The target is the high-potential iron-sulfur protein from Gammaproteobacteria.

Target sequence: MEPDQSTGEQPTESSAADADADAADAQAGSQDASANETQPKLSEDSPQAKRLAYVHDADDVIASEQPRYEEGQQCTNCQLYQGTPDDEWAGCPLFAGKLVKGTGWCNAYAPRSG

Starting binder: RRRSFFSSSSSRNREIEILEQIIDIIEDTIDDLEEKLRRGNLSGAERRRIKRQIKKLKRVKEQIEEEIEAKRRN

Computed backbone of the complex, before any changes:
Amino acid sequence: MEPDQSTGEQPTESSAADADADAADAQAGSQDASANETQPKLSEDSPQAKRLAYVHDADDVIASEQPRYEEGQQCTNCQLYQGTPDDEWAGCPLFAGKLVKGTGWCNAYAPRSG
Amino acid sequence: RRRSFFSSSSSRNREIEILEQIIDIIEDTIDDLEEKLRRGNLSGAERRRIKRQIKKLKRVKEQIEEEIEAKRRN
């Protein structure tokens, strides 16, 4: 493996092991805007969306059909959402190559733990 | 390969079936990401991002497996 650390430019060293993925993500972070513009938006009618009961607006979830749904859940607070809350559309690994709406929801929702 | 869950406890069985389907989708996604890592044509940043995605997907899978176990106990 190449030198894991860059050449001593790091301001903190002692407990950065968990943060190195976050730091690398921050260093490459300008990709999000370009990727968001070039990827197609997920269609609610697509097979991928239907298998996970995805909707663009969490308020459209039918709670009697989706027992995992709780009010307040949406993609922007899901641990799988690949954008910030300011991103109206961002990626999700469960919908490869497609953008999900930040106000959306799917039945694989998992709250951020951190 | 659908199973018949037509009994009076069909609501709970339907919920478990939905959770199992979500797990299948998560597992397929993890397999695709692991294959991308095995191909070796990724930058270091991309490998770290994919590994983090796999870790999150596994955590969600474990949470759903716990939900299934809880529903089967009750």

All structures and binding effects described here are computed, not measured, and the predictions may be mistaken.

The first mutant combines I26F and Q53F, and predicted binding is essentially unchanged. I26, on binder helix 1, only grazes target L94, whereas F26 lies against target L80, L94 and A108. On helix 2, F53 rests on target Q82 and P93, which the glutamine hardly reached. Both rings add nonpolar contact, but the binder also shifts on the target, which may offset the benefit. The starting design remains the current lead.

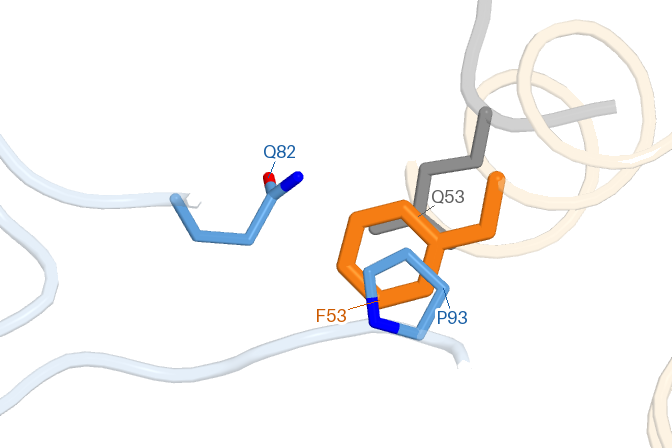
Binder Q53F beside target Q82 and P93, with the old side chain in gray, the new one in orange and target residues in blue. These views use one predicted model apiece and draw its polar contacts as dashes; only those that persist from model to model count as bonds in the text.

R49G, R52F and L57K, all on helix 2, together bring a large predicted loss, and the binder can no longer be placed on the target with confidence. In the lead, R49 has no lasting contact, R52 forms a salt bridge with target D25, and L57 sits against target L80, P93 and L94. The mutant thus removes an ion pair, puts a charge where a nonpolar patch would lie, and introduces a glycine that may loosen the helix. Any of these could contribute.

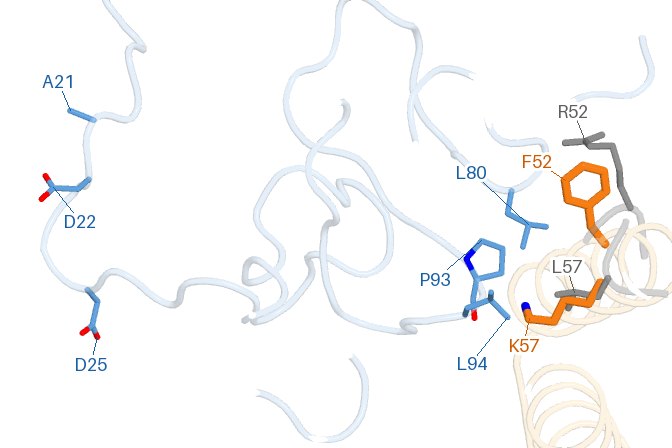
Binder L57K and R52F, shown with target L80, P93, L94 and D25.

With I25V, Q53R and K56Q, the prediction stays level. Binder V25 keeps the isoleucine's contacts with target R51 and L52 despite being smaller, while R53 only brushes target Q82. Q56 improves on the lysine's faint contacts, hydrogen bonding to the backbone of target Q79 and leaning on L80. Elsewhere, binder D28 pairs with target R51 and binder R49 meets target Q31. These additions bring no net advantage, and the lead is unchanged.

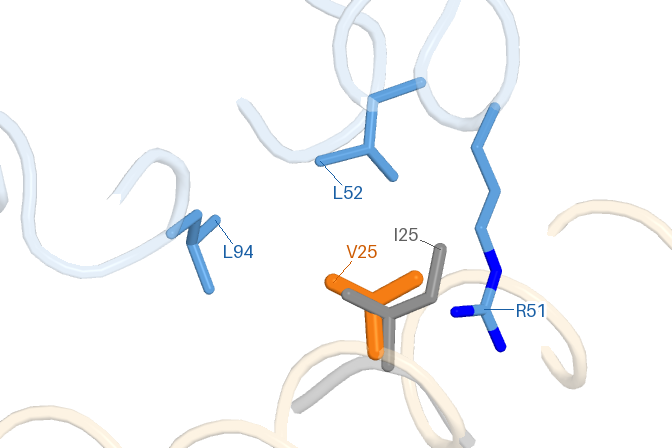
Binder I25V near target R51, L52 and L94.

E15R, R48F and R49G are expected neither to help nor to hurt. Binder residue 15 lies against target P67 as either glutamate or arginine, suggesting that the contact uses the carbon stem of the side chain more than its charge. Positions 48 and 49 have no consistent target contact before or after. The mutant is set aside, but its tolerance of R49G points to R52F or L57K as the likelier cause of the earlier loss.

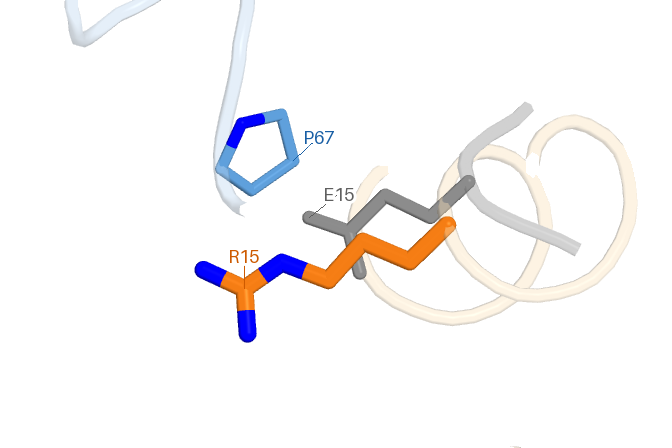
Binder E15R next to target P67.

The next mutant carries I25W, R47F and Q53N, with no appreciable change in predicted binding. Binder I25 covers target R51 and L52. The tryptophan keeps these, extends to target Q48, L94 and F95, and hydrogen bonds to the L94 backbone. However, binder I22 loses its contact with target L52, so the large ring may be partly displacing a neighbor. Position 47 stays clear of the target, and N53 only skims target Q82. None of these mutations is kept.

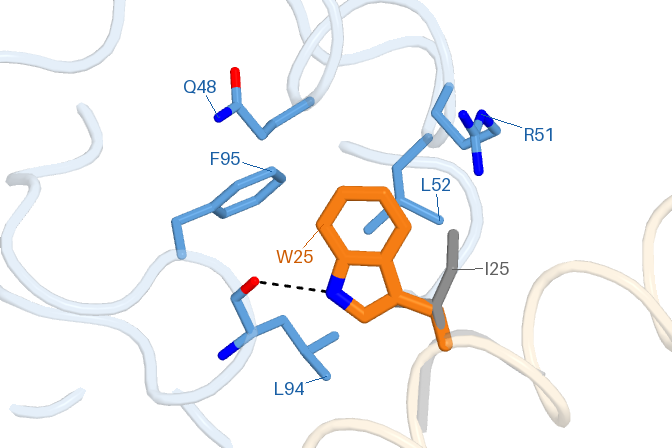
Binder I25W among target Q48, R51, L52, L94 and F95.

E15I, R49Q and L57R are expected to hurt badly, leaving no reliable model of the complex. In the lead, E15 touches target P67 and R49 has no stable partner, and both positions have already tolerated a substitution. Suspicion therefore falls on L57R. Arginine is long and charged, and burying it against target L80, P93 and L94 would strip away water without supplying a counter-charge. The lead keeps its leucine.

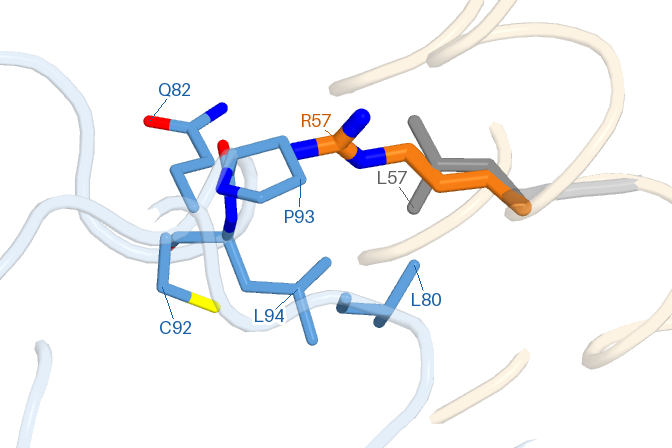
Binder L57R, laid onto the lead's pose, with target L80, P93 and L94.

Q21M and R59K leave the prediction where it was. On helix 1, Q21 scarcely reaches target R51, while the more hydrophobic methionine settles against it. On helix 2, arginine and lysine at 59 are equally marginal neighbors of target Q79. Both positions appear to lie at the rim of the interface, where modest changes count for little, and neither mutation is adopted.

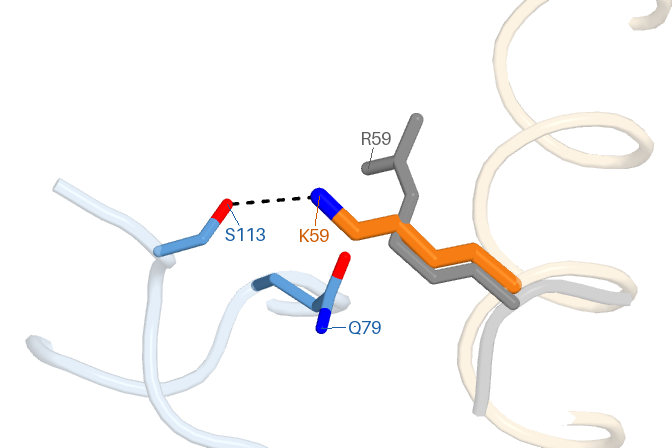
Binder R59K with target Q79 and S113.

A large predicted loss follows from I22R and K56T. Binder I22 fits against target L52, N107 and A108. The arginine gives up A108, reaches R51, and hydrogen bonds to N107 and the R51 backbone. T56 trades the lysine's slight contacts for a hydrogen bond to target Q79 and contact with A110.

The binder also shifts. Its Q53 now engages target Q79 and L80, and its Q63 bonds to target R68, but binder E15, L19 and L57 lose target P67, R68 and P93, respectively. A plausible reading is that arginine cannot fit the compact site at 22, and that new hydrogen bonds do not repay the disrupted packing. The mutant is discarded.

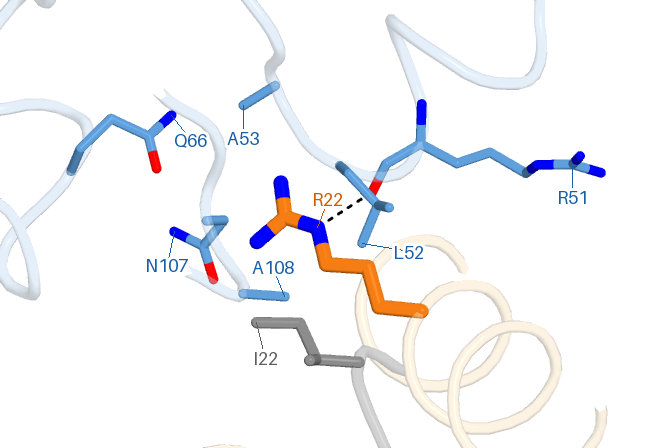
Binder I22R surrounded by target R51, L52, N107 and A108.

I22V with I64M gives a predicted gain. Binder V22 retains target N107 and A108 while letting go of L52. On helix 2, I64 only grazes target R68, but the longer, flexible methionine reaches target A108. Further contacts appear along helix 1, with binder R14 on target P67 and binder I18 on P67 and N107. Trimming one side chain and extending the other may let the helices seat more closely around target A108, although their contributions cannot be separated. This mutant becomes the current lead.

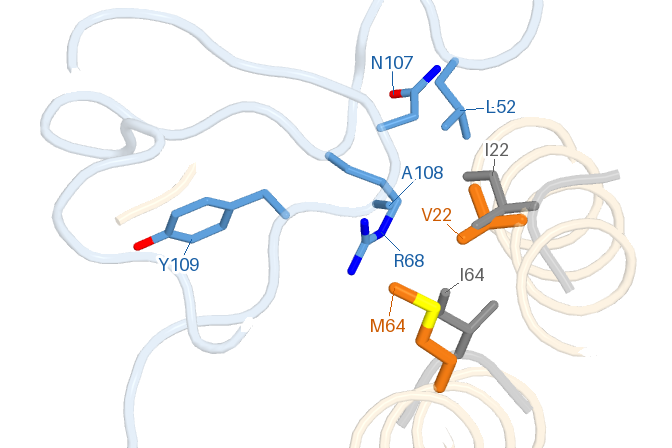
Binder I22V and I64M around target L52, R68, N107 and A108.

E15M, V22I, Q53M and E67L together make little predicted difference. Each of the first three preserves its contacts: binder 15 with target P67 and R68, 22 with N107 and A108, and 53 with P93. L67 cannot form the glutamate's salt bridge with target R68 and hardly reaches it. Unless the effects cancel, that bridge is dispensable and position 22 accepts either isoleucine or valine, which hints that M64 mattered more in the previous gain. The lead stands.

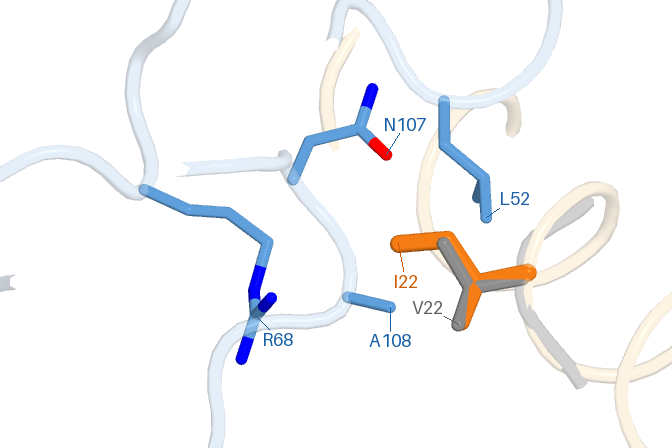
Binder V22I with target L52, N107 and A108.

For R1E, I25W and L57E, the predicted loss is large, and no dependable binding arrangement emerges. R1 lies in the binder's terminal loop without a lasting contact. I25 rests on target R51 and L52, but tryptophan was tolerated there in the starting design. That leaves L57E as the main suspect, placing a carboxylate against target L80, P93 and L94. Mutants with either charge at 57 have now fared poorly, consistent with a need for a nonpolar side chain, though none changes this position alone. The lead is retained.

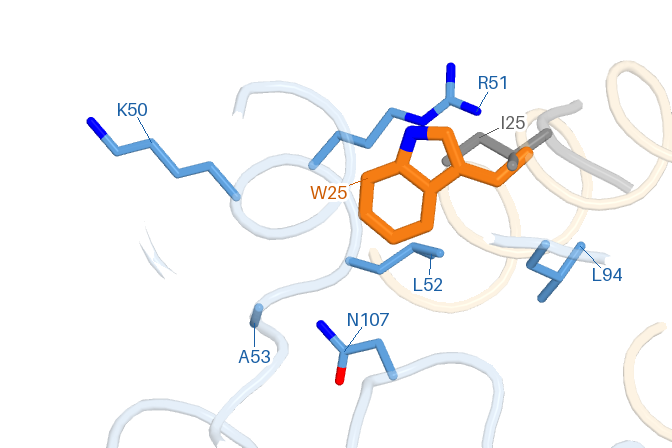
Binder I25W, laid onto the lead's pose, near target R51, L52 and L94.

E27D, L33Y, A45R and Q53N are expected to help. Binder L33 has no steady contact, whereas tyrosine reaches target P93 and A96 and hydrogen bonds to the P93 backbone. Aromatic rings sit well against proline, and the hydroxyl can satisfy an exposed carbonyl. N53 keeps the glutamine's contact with target P93 and adds a hydrogen bond to Q82. Positions 27 and 45 show no consistent contact in either form. Because Q53N brought no gain in an earlier combination, Y33 is the likelier contributor, perhaps with help from N53. All four mutations enter the current lead.

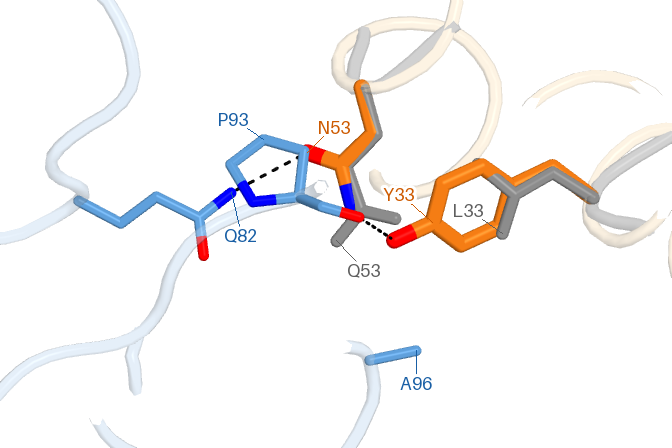
Binder Q53N and L33Y with target Q82, P93 and A96, the old binder laid onto the new pose.

The combination E15D, R48E, R59H and E67D produces a predicted loss. Binder D15 still touches target P67, position 48 remains out of contact, and H59 is as marginal to target Q79 as the arginine was. The clearest change is that the shorter D67 loses the salt bridge with target R68. Yet a mutant with leucine at 67 lost it without penalty, so the contacts do not fully explain the result. Aspartate's poor helix propensity or the added negative charge may play a part. The lead stays as it is.

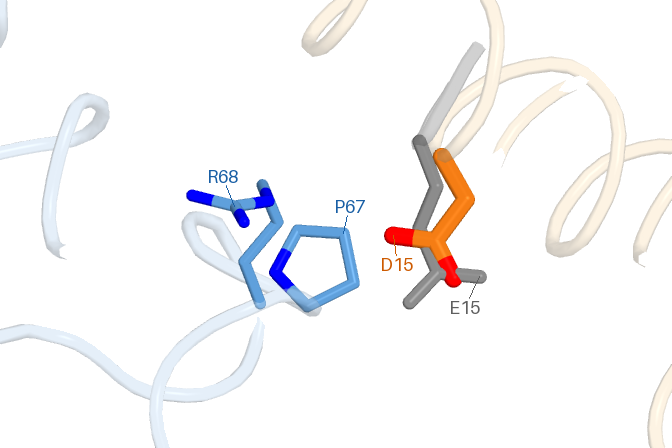
Binder E15D beside target P67 and R68.

K56I, Q63Y and A70R yield a predicted gain. Binder K56 only brushes target L80, while isoleucine gives that leucine a proper hydrophobic partner. Q63 hydrogen bonds to target Q79, and tyrosine exchanges this for contact with target A110 and P111, again setting a ring against a proline. Position 70 stays off the target.

Nearby, binder M64 gains target R68, while V22 no longer touches target L52, L57 releases L80, and the bridge from binder E67 to R68 disappears. The new nonpolar packing seems to outweigh these losses, and the three mutations are carried into the current lead.

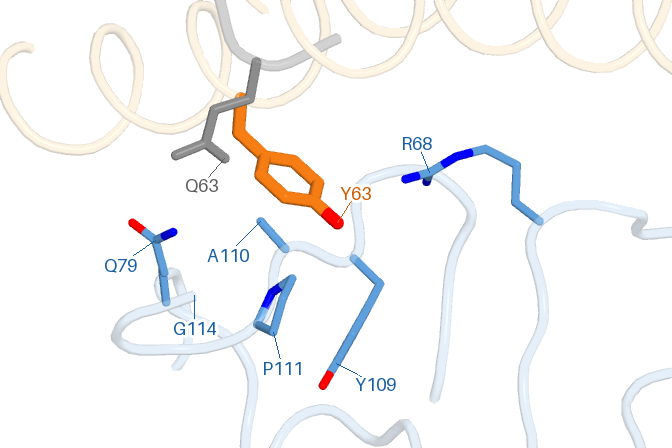
Binder Q63Y near target Q79, A110 and P111.

V22T, R45A, N53Q and I56K are expected to hurt. In the current lead, binder R45 has come to form a salt bridge with target D25, which alanine cannot keep. K56 only skims target D32 and L80, giving up the isoleucine's packing. T22 swaps target N107 for L52 and brings a hydroxyl close to A108, while Q53 preserves the asparagine's contacts with Q82 and P93. Binder L57 regains target L80 and binder R14 reaches target S64 and E65, evidently without compensating. The changes at 22, 45 and 56 are all plausible causes, and the mutant is dropped.

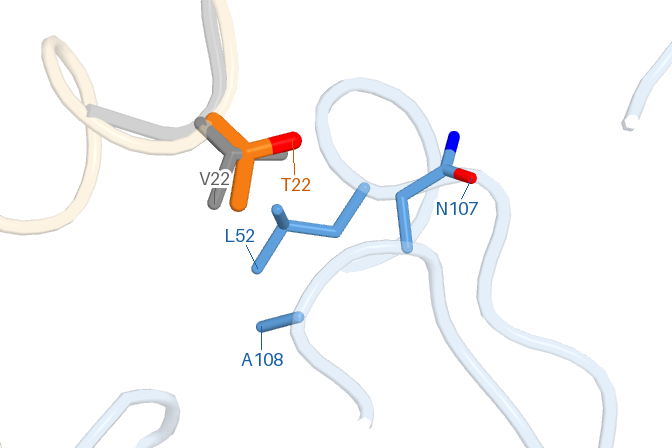
Binder V22T with target L52, N107 and A108.

Predicted binding holds steady with R12K and D28E. Binder position 12 has no regular contact either way. At 28, the extra methylene lets glutamate form a salt bridge with target R51 that the lead's aspartate does not make. Exposed ion pairs compete with water and restrict flexible side chains, which may be why this one adds so little. The lead is unchanged.

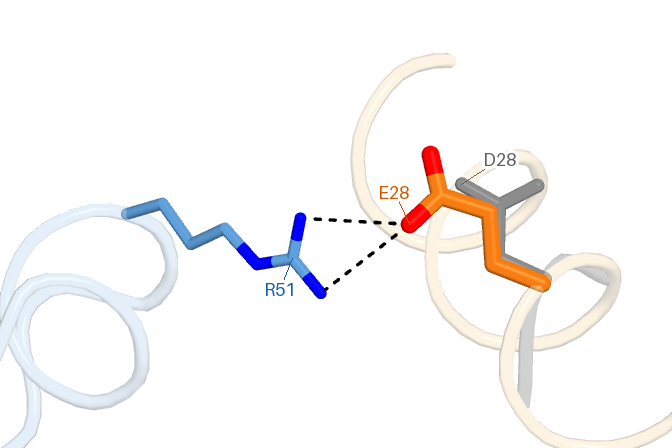
Binder D28E and target R51.

E15I, Q21L and D24E likewise have a neutral predicted effect and are not adopted. Binder I15 rests on target P67 just as glutamate does, L21 comes only faintly into contact with target R51, and position 24 remains uninvolved. Extra hydrophobicity at this edge seems to buy nothing. The tolerance of E15I also strengthens the case against L57R in the earlier mutant that carried both.

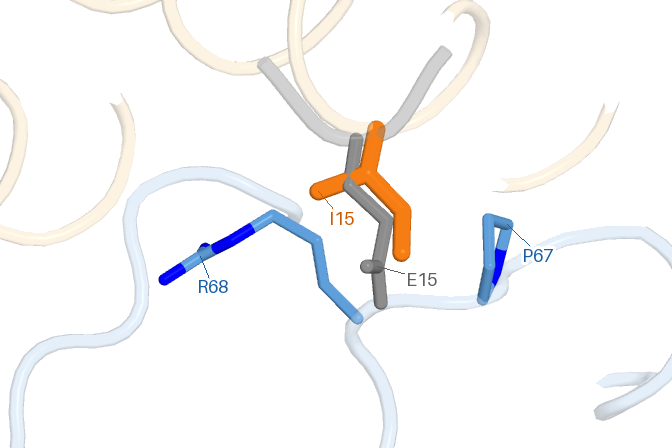
Binder E15I alongside target P67 and R68.

The best design overall is the current lead, which carries I22V, E27D, L33Y, A45R, Q53N, K56I, Q63Y, I64M and A70R. It shows a large predicted gain over the start, and its interface is modelled with confidence.

Final binder: RRRSFFSSSSSRNREIEILEQVIDIIDDTIDDYEEKLRRGNLSGRERRRIKRNIKILKRVKEYMEEEIERKRRN

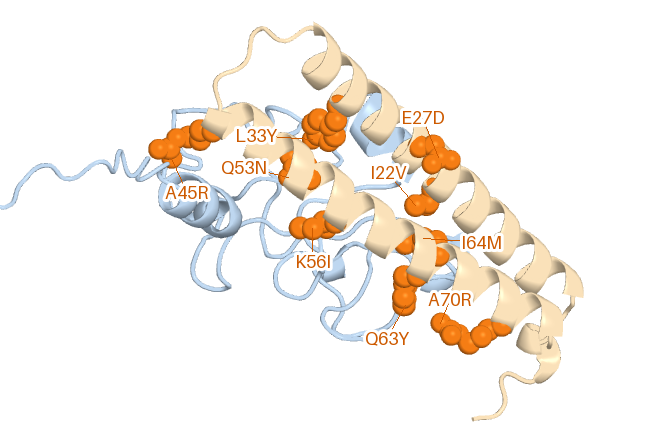
The final complex, with the target in pale blue, the binder in pale orange and side chains that differ from the start as orange spheres.

The predictions favor a binder that lays a mostly nonpolar surface across this target. On helix 2, that means leucine at 57 against target P93 and L94, isoleucine at 56 and valine at 60 over target L80, and methionine at 64 reaching target R68 and A108. On helix 1, it means a compact valine or isoleucine at 22 against target N107 and A108, with binder I18 and L19 covering target P67 and R68, and T29 on L94. Position 25 accepts nonpolar residues of various sizes over target R51 and L52.

At the edges, the favored design has tyrosines at 33 and 63, against target P93 and P111. Binder N53 hydrogen bonds to target Q82 and binder R45 pairs with target D25, though neither is shown to help by itself. Position 15 is fairly permissive, and salt bridges from binder 28 or 67 appear optional.

The predictions argue most strongly against a charge at binder position 57 or an arginine at 22. They also counsel caution with threonine at 22, a return to lysine at 56, and aspartates at 15 and 67, all seen in combinations expected to hurt. Added bulk or hydrogen bonds appear useful only when the central packing is preserved.